The target is the regulatory protein RecX from Cannabaceae.

Target sequence, possibly a single domain of the protein: MENLINIKESSHGLSKLSMDRLFVQASKQWLRSRDAPKETRKTRIIRWLHYRGFSWDVISSIVKRLESSDPT

Starting nanobody (VHH), numbered sequentially like the target and not by an antibody scheme: QVQLQESGGGLVQPGGSLRLSCTASESILFIPAIGWYRQISGKERELVARIETLSGSIDYSDSVKGRFTITRDNTKNTVYLQMNSLKRGDTAVYYCNARASRGSYSYDIWGQGTQVTVSS

Co-folded model of the target and the binder:
């Protein structure tokens, strides 16, 4: 699992660069769950990001982006 | 912002059953907690049932335990309240509630309410 220690959310959210880096890391996690049902894959990403301290704003943005890049 | 639309309220006899539905305009996976409150005439709005999204934990008020069941269907962005063994004291306006977040700020989003009347 890739290390997310260098990405932290401020009271004003994440910069575009940090959001893009987070998306790359989340994409790797998304691919690892590719054989699971889509709802399960989303829940795993949500839980992973939440336990790392990201806000629901960031979480929803990342998951929506993952879905739009992999529409099935 | 997330919008909530309730349905399923109506008139029912004591001992009867009713199912309320609440459909969200966005995925309920992104809503930290979602559930039902009610306002009995002349009283403050009170919790009925609530599901926490990540834990799956469900909290029922003591007055409805064993009679009401909250469920969700993530594919339909809908939360249900199955109300069995209804009593006259369950007469109220029932509101869907989403406990949402923006950054570190938590806030409530409310539906319009649906009237449930238990009367013979």
């Amino acid at each position: 699992m890739e290390n997310l220690i260098n990405i932290k959310e401020s009271s004003h959210g994440l910069s575009k660069l940090s959001m893009d880096r987070l998306f790359v890391q989340a994409s790797k996690q998304w691919l690892r769950s590719r054989d699971a049902p889509k709802e399960t894959r989303k829940t795993r990403i949500i839980r992973w990001l939440h336990y790392r301290g990201f806000s629901w704003d960031v979480i929803s943005s990342i998951v929506k982006r993952l879905e739009s890049s992999d529409p099935t | 912002q997330v919008q909530l639309q309730e349905s399923g309220g109506g008139l029912v006899q004591p001992g009867g059953s009713l199912r309320l539905s609440c459909t969200a305009s966005e995925s309920i996976l992104f809503i930290p907690a979602i559930g039902w409150y009610r306002q009995i005439s002349g009283k403050e709005r009170e919790l009925v049932a609530r599901i926490e999204t990540l834990s799956g934990s469900i909290d029922y008020s003591d007055s409805v335990k064993g009679r009401f069941t909250i469920t969700r269907d993530n594919t339909k962005n809908t939360v249900y309240l199955q109300m069995n063994s209804l009593k006259r004291g369950d007469t109220a306006v029932y509101y869907c509630n989403a406990r949402a977040s923006r950054g570190s700020y938590s806030y409530d989003i409310w539906g319009q309410g649906t009237q449930v009347t238990v009367s013979s």

All structures and binding outcomes described here come from computation, and none has been measured.

## Variant 1: S101P

The first mutation places proline at S101 in the binder's CDR3, where serine rests against target W56. Predicted affinity falls relative to the starting design, which remains the reference. The variant cannot be placed on the target with confidence, so its contacts are unknown. Proline restricts the backbone and removes a hydroxyl group, either of which could disturb the loop.

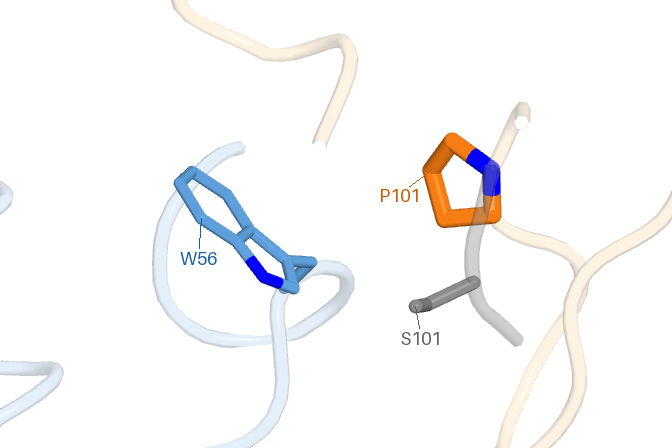
S101P beside target W56, with the old side chain in gray, the new one in orange and target residues in blue. The close-ups each come from a single predicted structure, whose polar contacts are dashed; the discussion ignores those that don't recur across predictions.

## Variant 2: R102L

The next CDR3 residue, R102, only grazes target D57 and is replaced by leucine. This variant comes out behind in the prediction and is set aside. No dependable binding geometry emerges. Although the original contact is slight, a hydrophobic group is probably a poorer neighbour for an aspartate than a positively charged one.

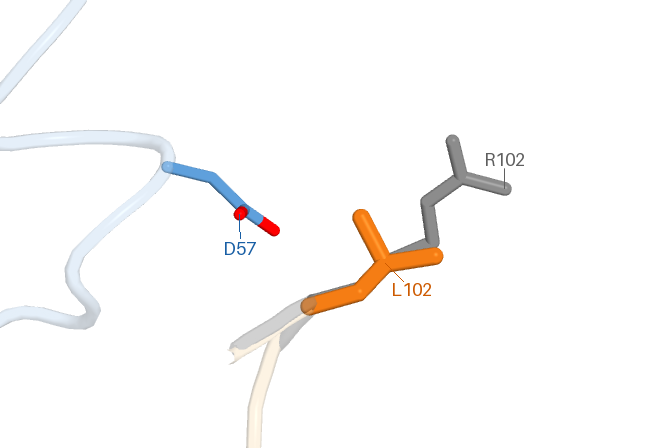
R102L shown with target D57.

## Variant 3: P32F

In the binder's CDR1, P32 lies against target W56, and here it becomes phenylalanine. The mutation is expected to reduce affinity sharply and is not kept. The model gives no reliable complex. Aromatic rings can pair well with tryptophan, but this one may be too large for the space, and the loop also loses proline's rigidity.

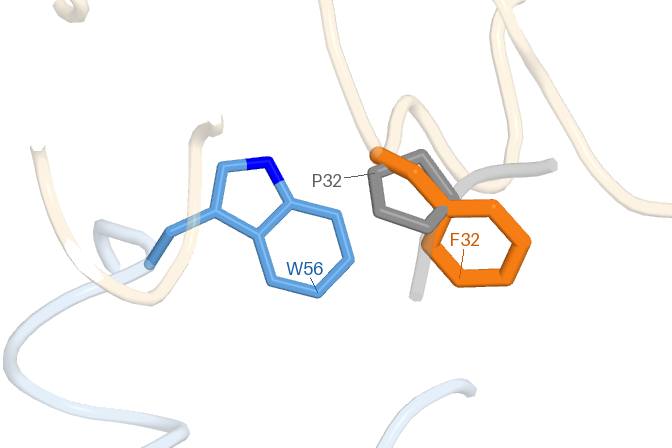
P32F shown with target W56.

## Variant 4: L29N

Asparagine replaces L29, a CDR1 residue in contact with target K42 and I46. The change is predicted to be harmless but brings no clear gain, so the reference stands. N29 keeps the contact with I46 and forms a hydrogen bond to target E39, while its packing against K42 disappears, as does that of binder L54 against I46. The polar gain may roughly offset the lost packing.

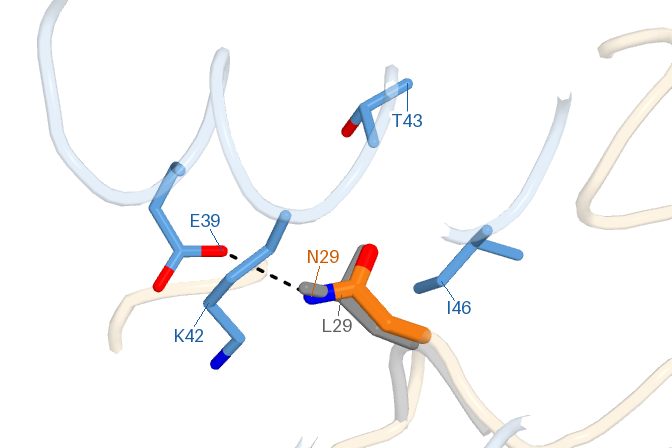
L29N among target E39, K42, T43 and I46.

## Variant 5: P32K

Lysine is now tried in place of P32, the CDR1 proline that meets target W56. Predicted affinity falls steeply, and proline stays. The position of this variant on the target is uncertain. Since two chemically different replacements both fare badly, the site probably depends on proline's compact shape or its hold on the backbone.

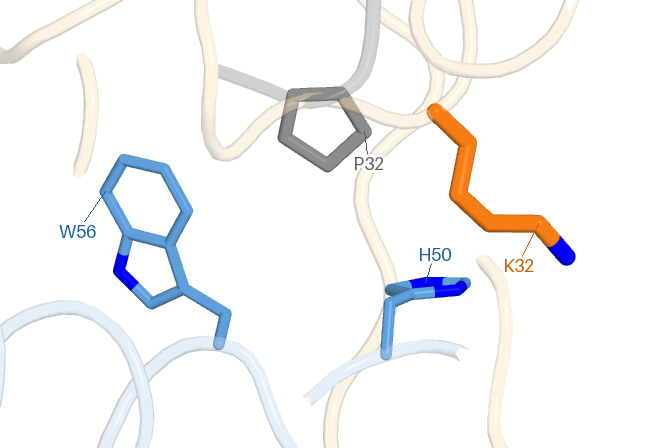
P32K near target H50 and W56.

## Variant 6: F30Y

F30 in the binder's CDR1 spans target I46, S60, V63 and K64, and tyrosine adds a hydroxyl to its ring. The variant comes out about level in the prediction and is not adopted. Y30 preserves that packing and adds a hydrogen bond to target E67. The ring presumably does the useful work, whereas the new bond may only replace interactions with water.

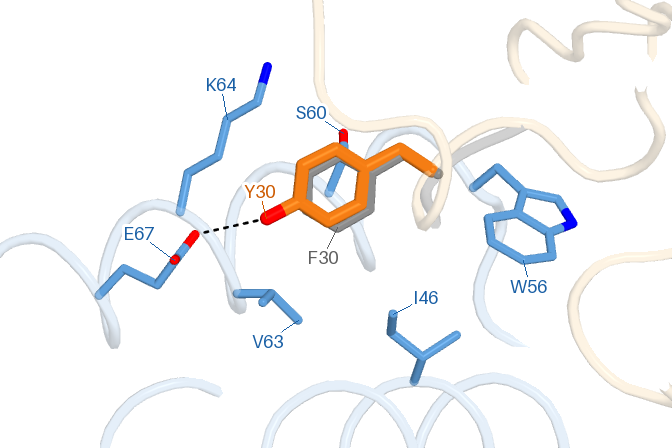
F30Y with target I46, S60, V63, K64 and E67.

## Variant 7: F30N

The same binder phenylalanine, lying across target I46, S60, V63 and K64, is changed to asparagine. This is predicted to be very harmful, and the reference is unchanged. No trustworthy arrangement of the two proteins is found. A small polar amide is unlikely to cover the hydrophobic I46 and V63 as either aromatic ring does.

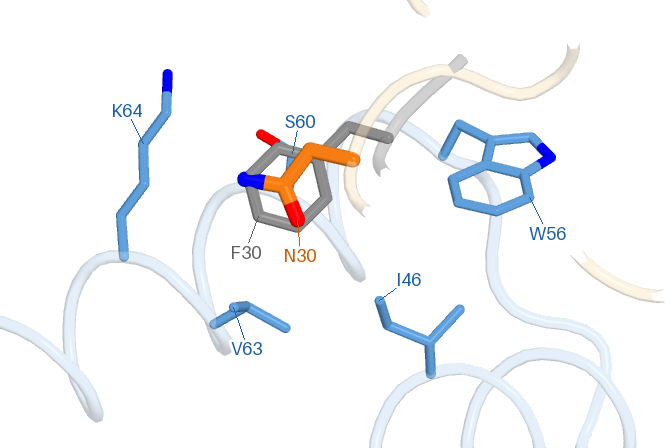
F30N with target I46, W56, S60, V63 and K64.

## Variant 8: S101D

Aspartate takes the place of S101, the CDR3 serine touching target W56. The prediction puts this variant behind the reference, and it is dropped. Its binding mode is unresolved. A carboxylate may sit poorly beside the tryptophan and the neighbouring target D57. Together with the proline result, this suggests a preference for a small, neutral residue that leaves the backbone free.

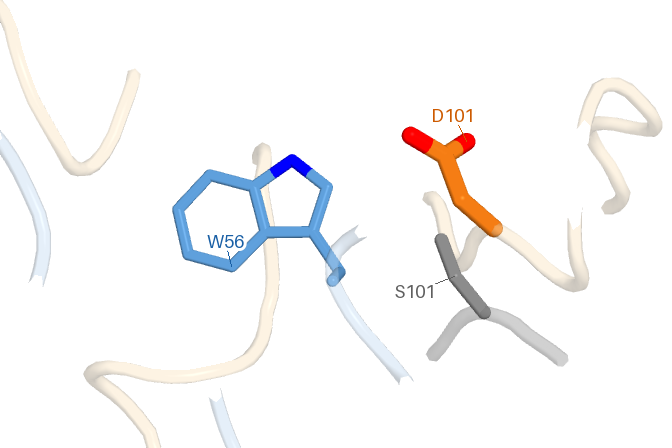
S101D next to target W56.

## Variant 9: R102K

R102, the CDR3 arginine at the fringe of target D57, is exchanged for lysine. Predicted affinity is essentially unchanged, so arginine is retained. K102 makes the same marginal contact, and binder L54 no longer packs against target I46. Keeping the positive charge appears sufficient here, without arginine's particular shape.

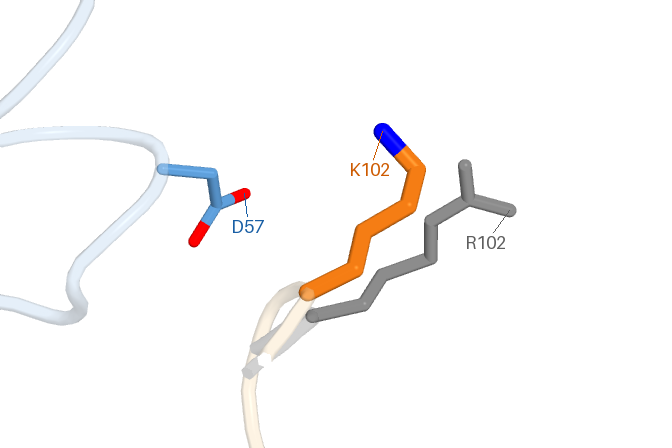
R102K next to target D57.

## Variant 10: E26L

E26, at the start of the binder's CDR1, forms a salt bridge with target K64 and is mutated to leucine. A large reduction in affinity is expected, and the mutation is discarded. The modelled complex is too uncertain to interpret. Leucine cannot pair with the lysine's charge, which makes loss of the salt bridge a plausible cause.

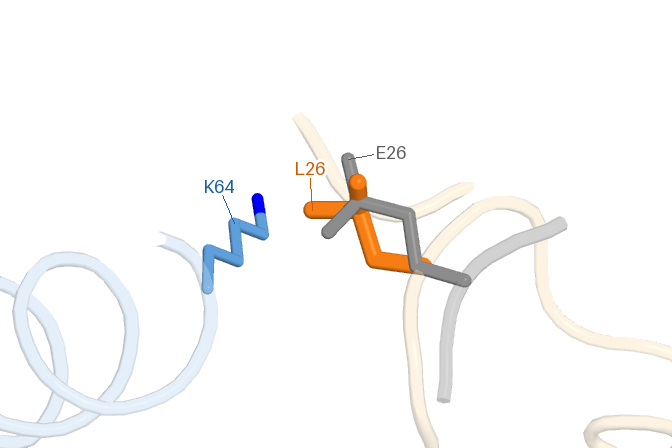
E26L opposite target K64.

## Variant 11: E26I

Isoleucine is substituted for the same binder glutamate, the charged partner of target K64. This variant comes out far behind in the prediction, leaving E26 in place. Again there is no credible placement. Two differently branched hydrophobic residues give the same outcome, which points to the lost charge or polarity more than to shape.

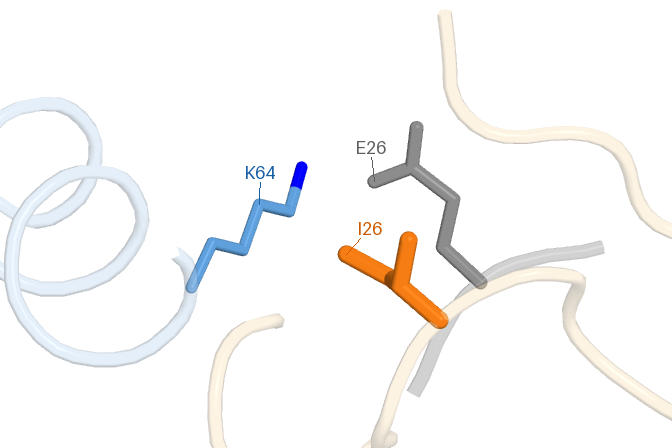
E26I opposite target K64.

## Variant 12: L54I

In the binder's CDR2, L54 contacts target I46, R47, H50 and W56, and its backbone hydrogen bonds to R47. With isoleucine at this position, predicted affinity rises, and the variant becomes the reference. I54 retains the backbone bond and the packing against I46, H50 and W56, while trading packing on R47 for target Y51. Because the two residues are isomers, the gain probably reflects shape: branching nearer the backbone may fit this largely hydrophobic patch more closely.

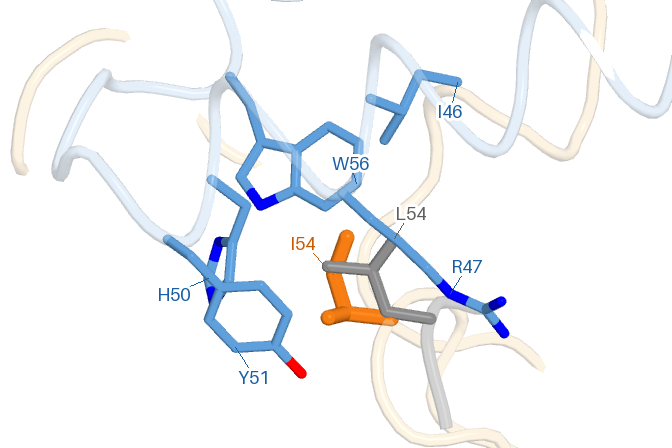
L54I surrounded by target I46, R47, H50, Y51 and W56.

## Variant 13: R102H

On the new reference, histidine replaces R102, which lightly brushes target D57 from CDR3. The mutation is predicted to be neutral and is not carried forward. H102 forms a hydrogen bond to D57, with no evident benefit. Arginine, lysine and histidine are all tolerated where leucine is not, so a polar group able to donate hydrogen bonds seems to be enough.

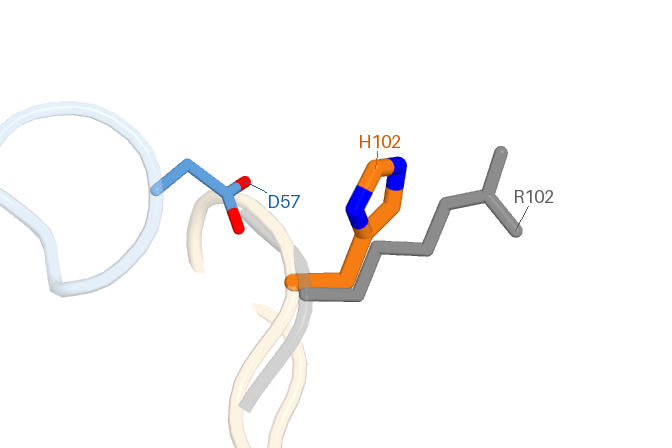
R102H beside target D57.

## Variant 14: I54Y

Tyrosine is introduced at I54, the CDR2 residue that contacts target I46, H50, Y51 and W56 and bonds to R47 through its backbone. Affinity is expected to drop substantially, so isoleucine stays. The variant has no well-defined place on the target. A site that accepts leucine and isoleucine may lack room for the longer, rigid aromatic side chain.

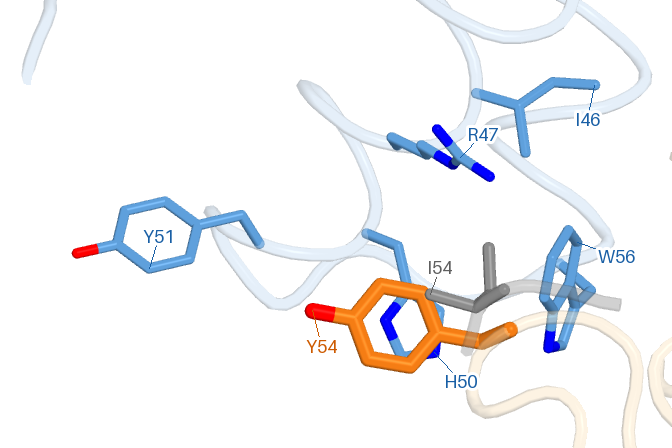
I54Y surrounded by target I46, R47, H50, Y51 and W56.

## Variant 15: G103P

G103 in the binder's CDR3 makes a backbone hydrogen bond to target D57 and is changed to proline. The prediction ranks this as strongly harmful, and glycine is kept. No reliable contacts can be read from the model. Proline has no backbone NH to donate and cannot adopt many conformations open to glycine, so it may break the bond, reshape the loop, or both.

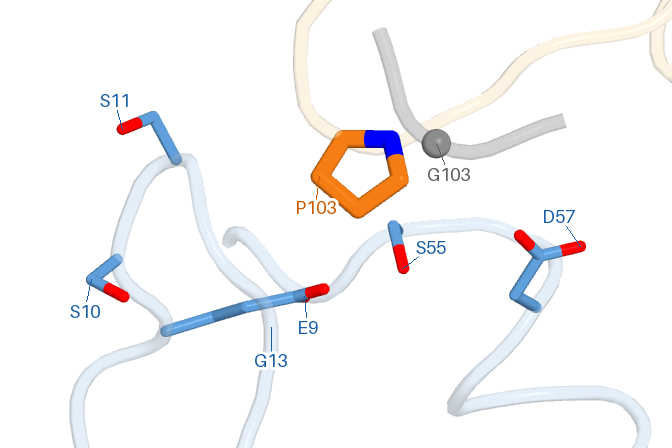
G103P with target residues including S55 and D57.

## Variant 16: L29H

Histidine replaces L29, the CDR1 leucine lying against target K42 and I46. The variant comes out ahead in the prediction, giving a new reference that carries L54I+L29H. H29 hydrogen bonds to target E39, keeps both earlier contacts and also reaches target T43. Asparagine bonds to E39 too, but gives up K42, so histidine's advantage likely lies in supplying a polar group on a ring broad enough to maintain the packing.

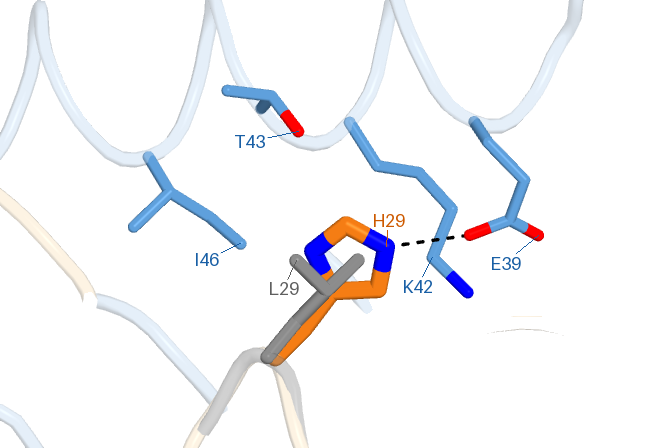
L29H among target E39, K42, T43 and I46.

## Variant 17: F30A

Alanine removes the ring of F30, the CDR1 residue covering target I46, S60, V63 and K64. Predicted affinity falls markedly, and the reference holds. The docking of this variant is uncertain. Alanine is nonpolar yet fares as poorly as asparagine, which suggests that this site needs the broad surface that phenylalanine and tyrosine provide.

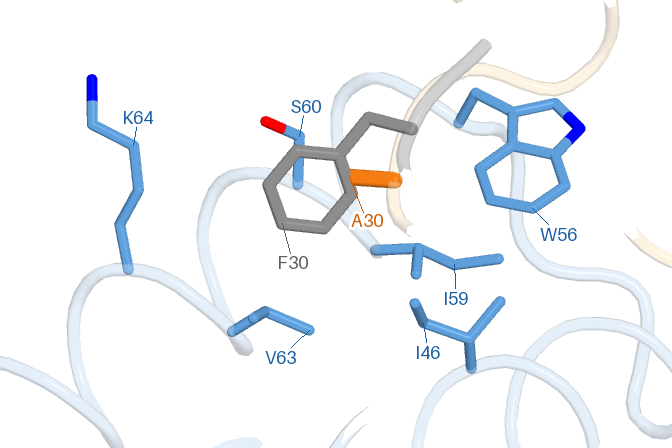
F30A with target I46, W56, I59, S60, V63 and K64.

## Variant 18: S101P

Proline is tried again at S101, the CDR3 serine against target W56, now in the L54I+L29H background. It is predicted to be very harmful and is not retained. This time the complex can be interpreted, and P101 still packs against W56, so the contacts do not explain the loss. An unfavourable constraint on the loop would be consistent with both backgrounds.

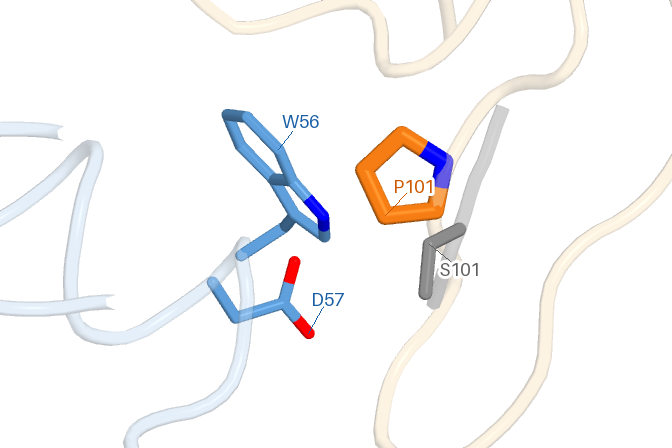
S101P with target W56 and D57.

## Variant 19: S27D

S27 in the binder's CDR1 makes only glancing contact with target K42 and is replaced by aspartate. The mutation is expected to enhance affinity and joins the reference. D27 forms a salt bridge with K42, which probably outweighs its proximity to the like-charged target E67. Nearby contacts also shift: binder H29 now packs against target E39, binder F30 reaches target I59, and in the framework N74 gains a hydrogen bond to E39 as T75 loses contact with it. These adjustments may contribute as well.

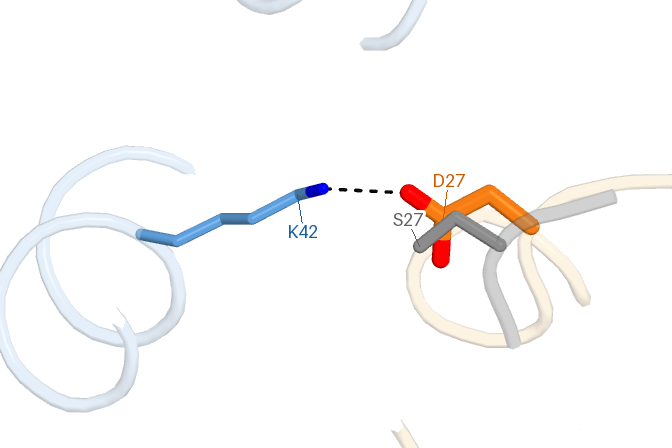
S27D facing target K42.

## The resulting design

The best design overall carries S27D+L29H+L54I. It comes out far ahead of the starting nanobody in the prediction, and its interface is modelled with confidence.

Final sequence: QVQLQESGGGLVQPGGSLRLSCTASEDIHFIPAIGWYRQISGKERELVARIETISGSIDYSDSVKGRFTITRDNTKNTVYLQMNSLKRGDTAVYYCNARASRGSYSYDIWGQGTQVTVSS

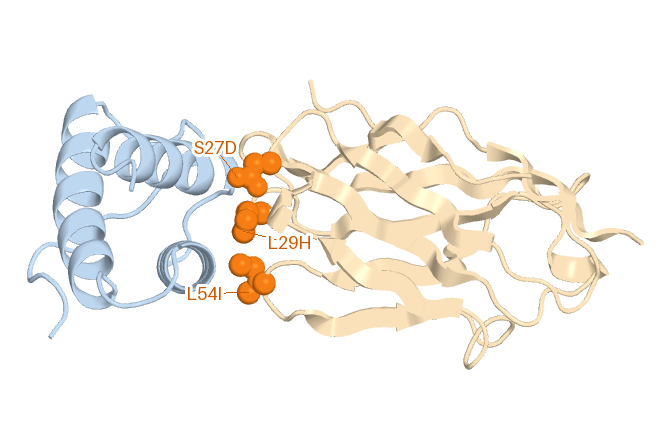
The final complex, with the target in pale blue, the binder in pale orange and the side chains that differ from the start as orange spheres.

## What the target favours in a binder

The predictions favour close hydrophobic packing on the helical surface around target I46, W56 and V63. Binder position 30 needs an aromatic ring, with phenylalanine and tyrosine about equal. Position 54 does best with isoleucine, which in the final model packs against target I46, R47, H50 and W56 and keeps its backbone bond to R47. Binder P32 and S101 supply compact contacts with W56 and are best preserved.

Around this core, the predictions favour complementary polar groups: binder D27 for target K42, and binder H29, which combines packing with a hydrogen bond to target E39. Binder E26 is also worth keeping, given how its hydrophobic replacements fare, although its starting salt bridge to target K64 is not among the final contacts. Facing target D57, the binder is best served by glycine at 103 and by arginine, lysine or histidine at 102.

The changes predicted to weaken binding are small residues at binder position 30, long or bulky ones at 32, tyrosine at 54, hydrophobic ones at 26 or 102, aspartate at 101, and proline at 101 or 103. An added hydrogen bond alone does not ensure a predicted gain, as L29N, F30Y and R102H show. The favoured mutations refine the fit or add a polar partner while leaving the core packing largely intact.